Reshaping a nanobody against a DUF3168 protein

The target is a DUF3168 domain-containing protein from Rhizobiaceae, possibly just one domain of it, and the binder is a nanobody. Every structure and outcome here comes from a computer model, with no experimental confirmation. Residues are numbered sequentially along each chain, not by an antibody scheme.

Target sequence: MSVSVSLQDLVLDLLKSARAVSDIVNGRIIDGPDEDTTFPFISFGPDDSVRDDAECIPGRRQTMQLDCWSRDQGKLWPCKRLVDAVVGALHEAEGELSVGALASLRVVLARTFLDGDGKTAHGVVQVTATVEEPVE

Starting nanobody: EVQLVESGGGLVQPGGSLRLSCTTSTSTFSLYAMGWYRQAPGKQRELVASIDYNGFKIYADSMKGRFTISRDNARNTVFLEMNNLTTEDTAVYYCNAKRFPPGLGEVAYWGQGTQVTVSS

This is the structural model for those sequences.
């Protein structure tokens, strides 16, 4: 099991156990949403994307992106509320990884904006984990 | 640094169809949300369709049902299928790529555009 998979499992668990998040999305944390996906929901960023253009320090940092989605006739506040709940669930959260030891978890980006259709609100949250390798 | 190259524009009769393609120069295409925008003379650039890296699609209201956006991550290409074209669809069509590099704000790239002309 990789650090990336272990981190995704931890993030999923933190989001599912946060009442502020679950009250909004009702378990809709979705990989691969389609046109019929019920708003609001959260989706995961691409698995391979974090390393290629990443500004992170090599080796012991992993960054994940979460996308928050709402559609309320062009209103941003419902998506802003969801983003705030996600930040609250993840920023400086503690937890156990199945691979390595989590030293810190920090939200490094949180933004909300309307998509080009003027109707869909989109939140981008990025979280960076610092992971310590086992000593031996 | 990311270059976007549109193709597939041209002259077509009303009721006709065109397929636009946009190929990117980046090996990290799968990180980008892709979009098609258009601009007619004297008008503001407007969204036609977008598709995020998960395949989630958004269309402007007037395009839904007539236009279809898709992506092929293996070929670093985004497509726009345009059906039932009218003279009001005449515009320069631009490809757009967006992402949020870790810890940074939005980064966006634009192609140079491809002309679509609908005329009898």

The starting design rests on a face of strands and neighboring loops. In its CDR2 loop, F56 nestles among target P33, D34, F39, F41 and W69. Binder Y53 lies over target G45 and P46 and hydrogen-bonds to Q65 and D67, while binder N54 bonds to the backbone of target F44.

Binder I58 and framework L47 lean on the target loop running from D115 to T120, and framework D61 forms a salt bridge with that loop's K119. In CDR3, F100 covers target F113 and V124, P102 meets target T63, and the backbones of F100 and G103 hydrogen-bond to target Q126. Each step is compared with the baseline, the best design up to that point.

Step 1. Changing F to I at position 56 in CDR2 and G to D at position 103 in CDR3 ranks far worse. The model cannot place the binder with confidence, so there are no new contacts to read. Isoleucine lacks the flat ring that suits target F39, F41 and W69, and aspartate adds charge and restricts the backbone that bonded to target Q126. Either could be responsible.

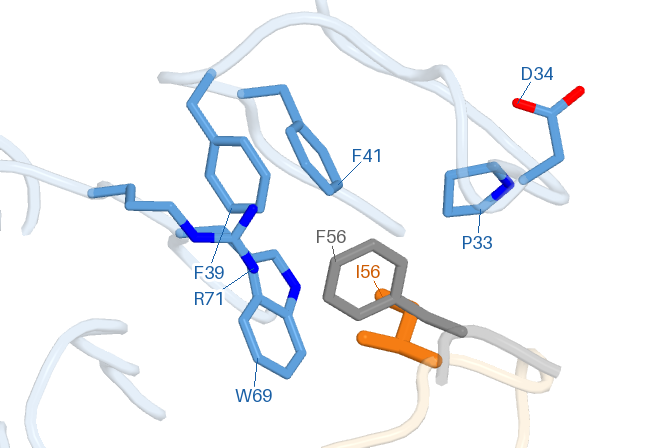
F to I at position 56 near target P33, F39, F41 and W69, with the old side chain gray, the new one orange and target residues blue. Only one of the repeated predictions is pictured each time, with dashes for its possible hydrogen bonds; the text counts only contacts that most of the models share.

Step 2. With L to V at position 31 in CDR1 and G to S at position 103, the modelled interface deteriorates sharply, leaving no reliable pose. Binder L31 only grazed target P46 and D48, whereas G103 held a hydrogen bond. Suspicion falls on losing glycine's flexibility, although neither substitution is tested alone.

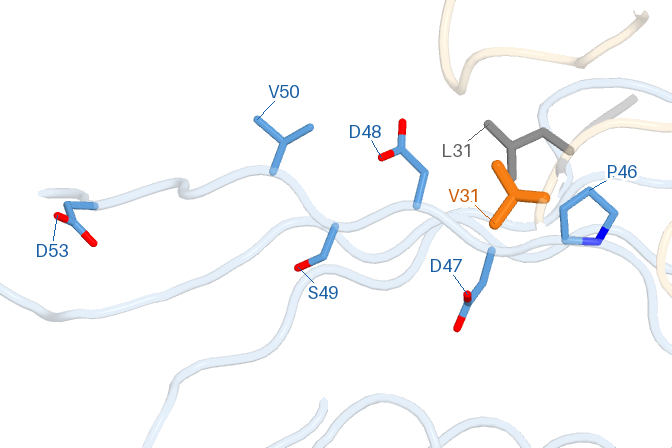
L to V at position 31, with target P46, D48 and their neighbors.

Step 3. Y to W at position 32 in CDR1, together with G to T at position 105 in CDR3, leaves the ranking about where it was. Neither aromatic at 32 makes lasting contact, and threonine skims target R111 just as glycine did. Binder D52 now sits near the like-charged target D67. The starting design remains the baseline.

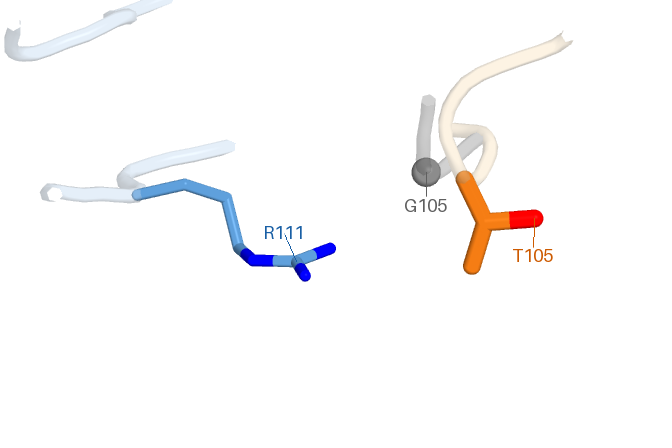
G to T at position 105, beside target R111.

Step 4. The pair I to V at position 58 in CDR2 and P to S at position 102 in CDR3 makes binding far less likely, by the model. No dependable pose emerges. Binder I58 lay against target D115, D117 and T120, and P102 against target T63. Both replacements offer less nonpolar surface, which may loosen the two loops at once.

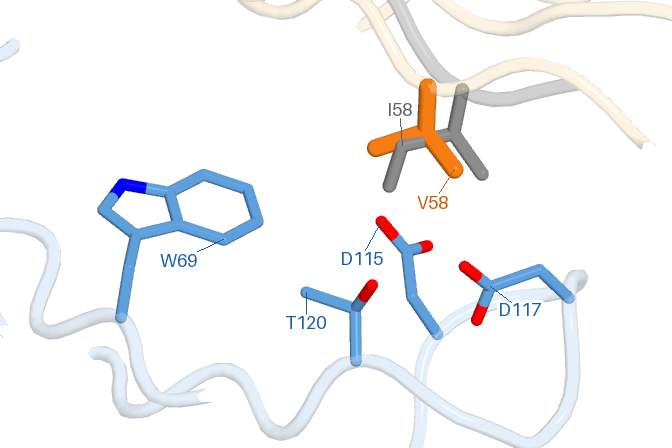
I to V at position 58, with target W69, D115, D117 and T120.

Step 5. Substituting S to N at position 27 in CDR1 and R to T at position 99 in CDR3 ranks far worse. The model loses confidence in the pose, though neither original residue touched the target consistently. The contacts offer no explanation, but removing a positive charge could matter against such an acidic face.

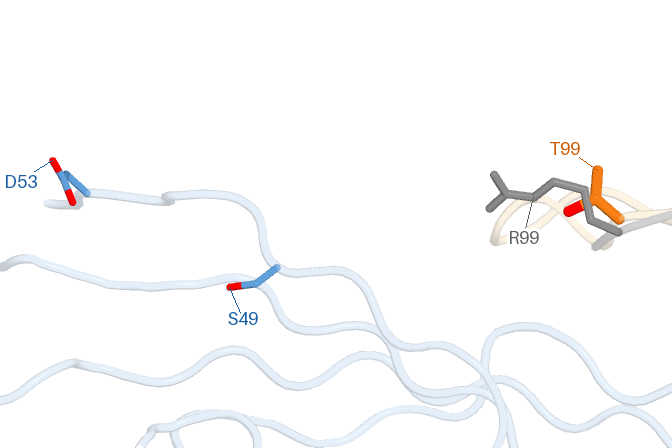
R to T at position 99, with target S49 and D53.

Step 6. On its own, D to S at position 52 in CDR2 makes little difference to the ranking. Aspartate brushed target W69, and serine has no regular partner. The aspartate appears dispensable, but removing it earns nothing and the baseline stands.

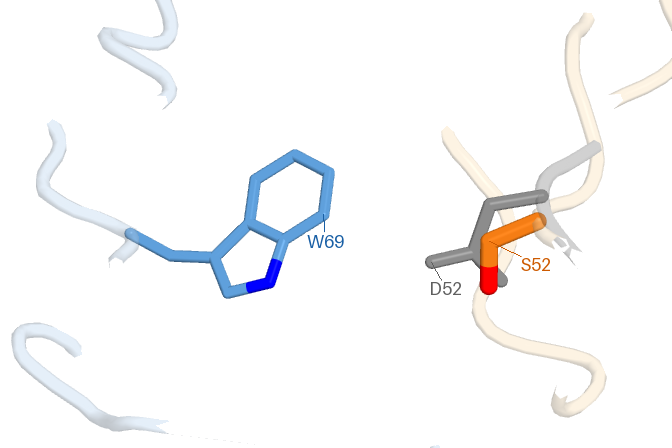
D to S at position 52, near target W69.

Step 7. The design with S to G at position 27 and R to K at position 99 ranks worse. Neither site has a stable target contact before or after, so the cause is unclear. Lysine keeps the positive charge, which might explain why the loss is milder than in step 5, but position 27 differs too.

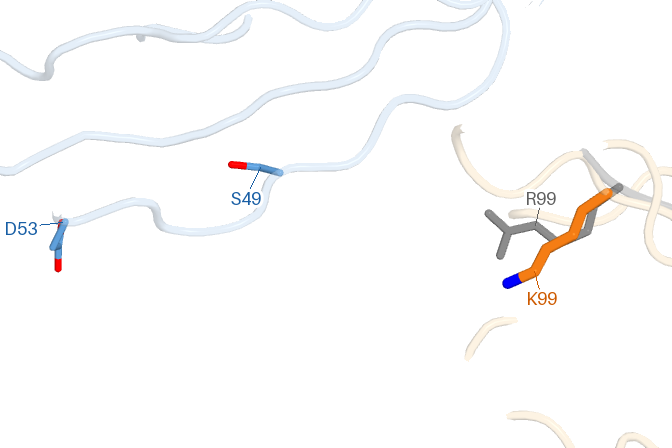
R to K at position 99, with target S49 and D53.

Step 8. Two CDR2 substitutions, D to P at position 52 and N to F at position 54, leave the design roughly level with the baseline. Proline settles against target W69, while phenylalanine gives up the bond to the target F44 backbone and only grazes P33. Binder Y53 trades its bond to target Q65 for one to S43 and picks up contact with P33 and W69. Gains and losses seem to cancel, and the pair is not kept.

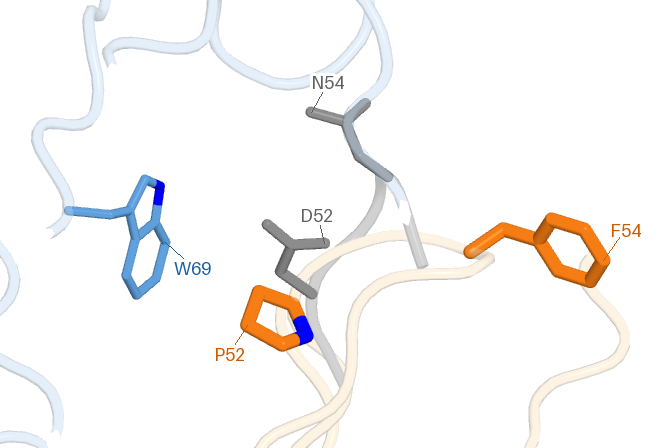
N to F at position 54 and D to P at position 52 near target W69, with the old binder laid onto the new pose.

Step 9. With P to L at position 101 in CDR3, the modelled interface improves. Both residues make only glancing contact with target Q126, so new packing does not account for it. Replacing the rigid proline may let the loop settle more comfortably. L101 joins the baseline.

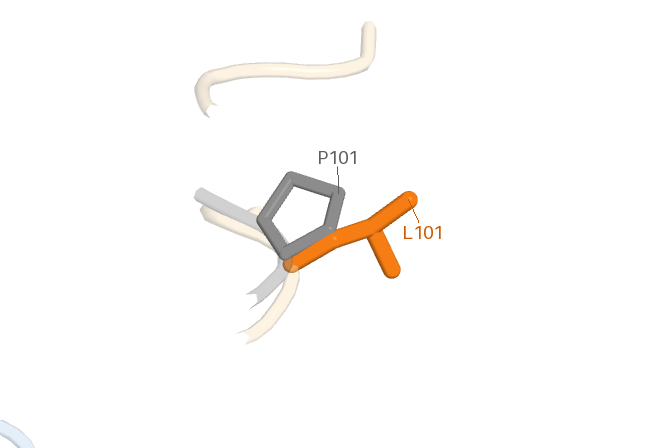
P to L at position 101, with no target residue close enough to be drawn.

Step 10. Y to H at position 53 in CDR2 plus P to I at position 102 ranks better. Histidine keeps tyrosine's contact with target G45 and P46, but exchanges the bond to Q65 for bonds to the backbone of F44 and G45. Its compact polar ring seems well suited to that stretch of main chain. Isoleucine rests on target T63 as proline did. Both are carried forward, and the credit cannot be divided.

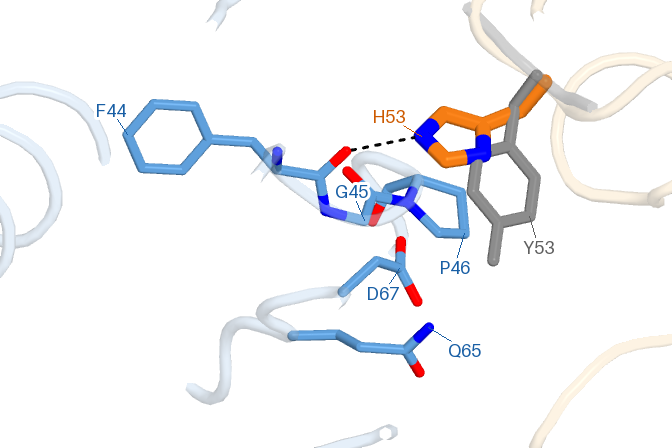
Y to H at position 53, with target F44, G45, P46, Q65 and D67.

Step 11. By the model, I to N at position 102 with G to E at position 103 is less likely to bind. Asparagine shifts from target T63 to V108, and glutamate loses the backbone bond to target Q126. Aspartate, serine and glutamate at 103 have each appeared in poorer designs, which suggests glycine matters, though another substitution always came along.

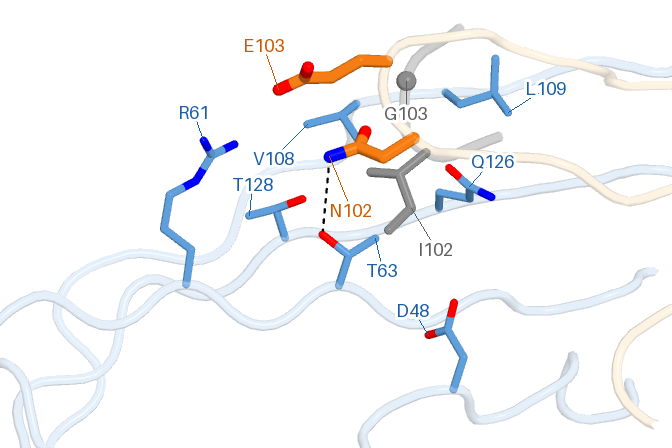
I to N at position 102 and G to E at position 103, with target T63, V108, Q126 and nearby residues.

Step 12. The ranking holds about steady after Y to L at position 59 in CDR2. Either side chain just brushes target D117, and binder N54 loses a contact with target G32. Position 59 looks peripheral, and the baseline keeps its tyrosine.

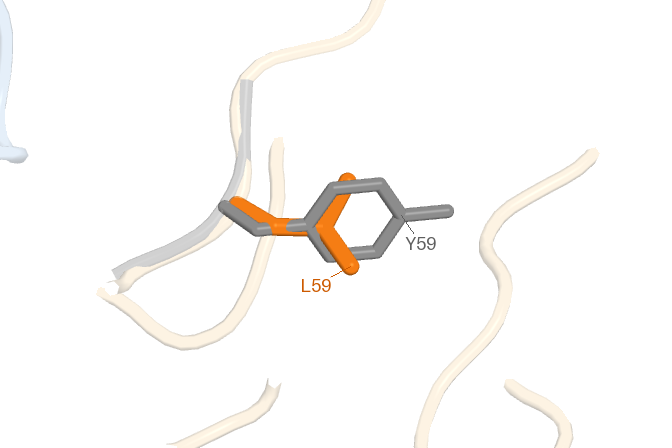
Y to L at position 59, with no target residue near enough to show.

Step 13. After L to W at position 101, the modelled interface deteriorates. In the current baseline, the L101 backbone hydrogen-bonds to target Q126, whereas tryptophan merely grazes that residue. Since leucine outranks both proline and tryptophan, the site may need a side chain that neither stiffens nor crowds the loop. Leucine stays.

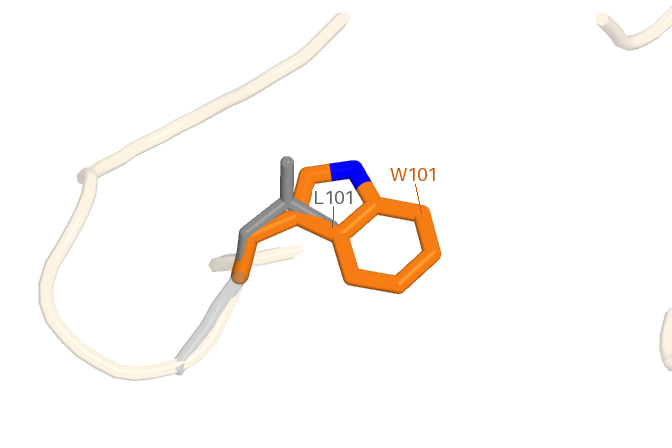
L to W at position 101, with no target residue within drawing range.

Step 14. Combining L to V at position 31 with D to E at position 52 makes binding more likely, by the model. Valine keeps contact with target P46 but lets go of D48. The longer glutamate lies against target W69, although it is near the like charges of both D67 and D115. Binder I102 gains target V50, while binder N54 loses target G32 and its bond to the F44 backbone. The added packing may outweigh these costs, and both substitutions enter the baseline. Valine's acceptance here also points toward serine 103 as the problem in step 2, though the background has changed.

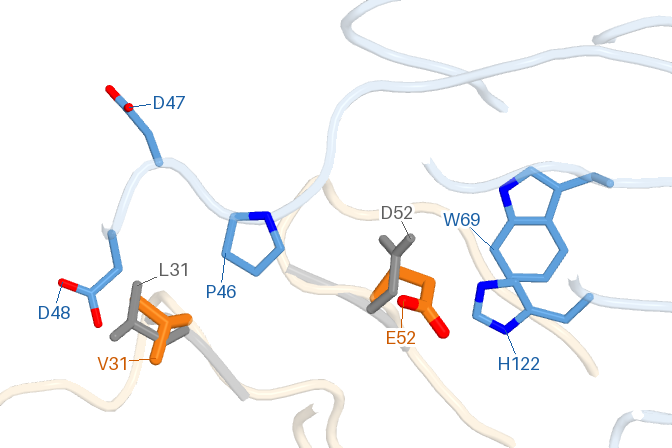
L to V at position 31 and D to E at position 52, with target P46, D48, W69 and H122.

Step 15. N to L at position 54 and K to R at position 57, both in CDR2, rank worse. Asparagine sat against target P33, while leucine only skims target D31. Arginine makes fuller contact with target E35 than lysine did, but binder H53 loses its bond to the target G45 backbone. The pair may unsettle this part of the loop, and it is dropped.

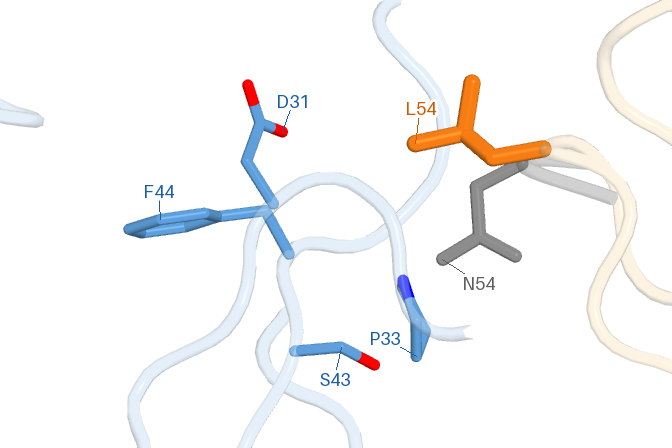
N to L at position 54, with target D31, P33, S43 and F44.

The best design overall comes from step 14 and carries V31, E52, H53, L101 and I102. It ranks far better than the start, and its predicted interface is confident.

Final nanobody: EVQLVESGGGLVQPGGSLRLSCTTSTSTFSVYAMGWYRQAPGKQRELVASIEHNGFKIYADSMKGRFTISRDNARNTVFLEMNNLTTEDTAVYYCNAKRFLIGLGEVAYWGQGTQVTVSS

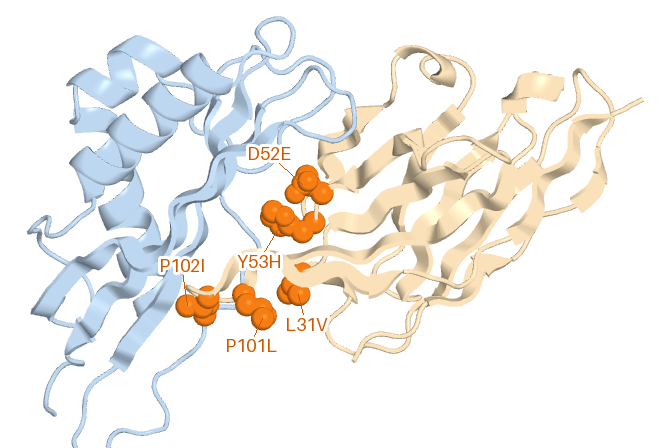
The final complex, with the target pale blue, the binder pale orange and side chains that differ from the start as orange spheres.

For this target, the predictions favor two anchoring loops. CDR2 offers an aromatic F56 to the patch around target F39, F41 and W69, a polar H53 ring to the target F44 and G45 backbone, and a nonpolar I58 to target W69 and the D115 loop. Framework L47 and acidic D61 support that loop, and binder E52 reaches target W69 despite the nearby negative charges.

In CDR3, they favor aromatic F100 over target L109, F113 and V124, a medium-sized L101, nonpolar I102 against target V50 and T63, and G103 with its backbone bonded to target Q126. Binder R99 ends up in a salt bridge with target D48 and looks worth keeping.

The clearest thing to avoid is tryptophan at binder position 101, where proline also trails leucine. On the weaker evidence of paired substitutions, the predictions discourage replacing G103 or R99, trimming F56 or I58, and making position 102 polar.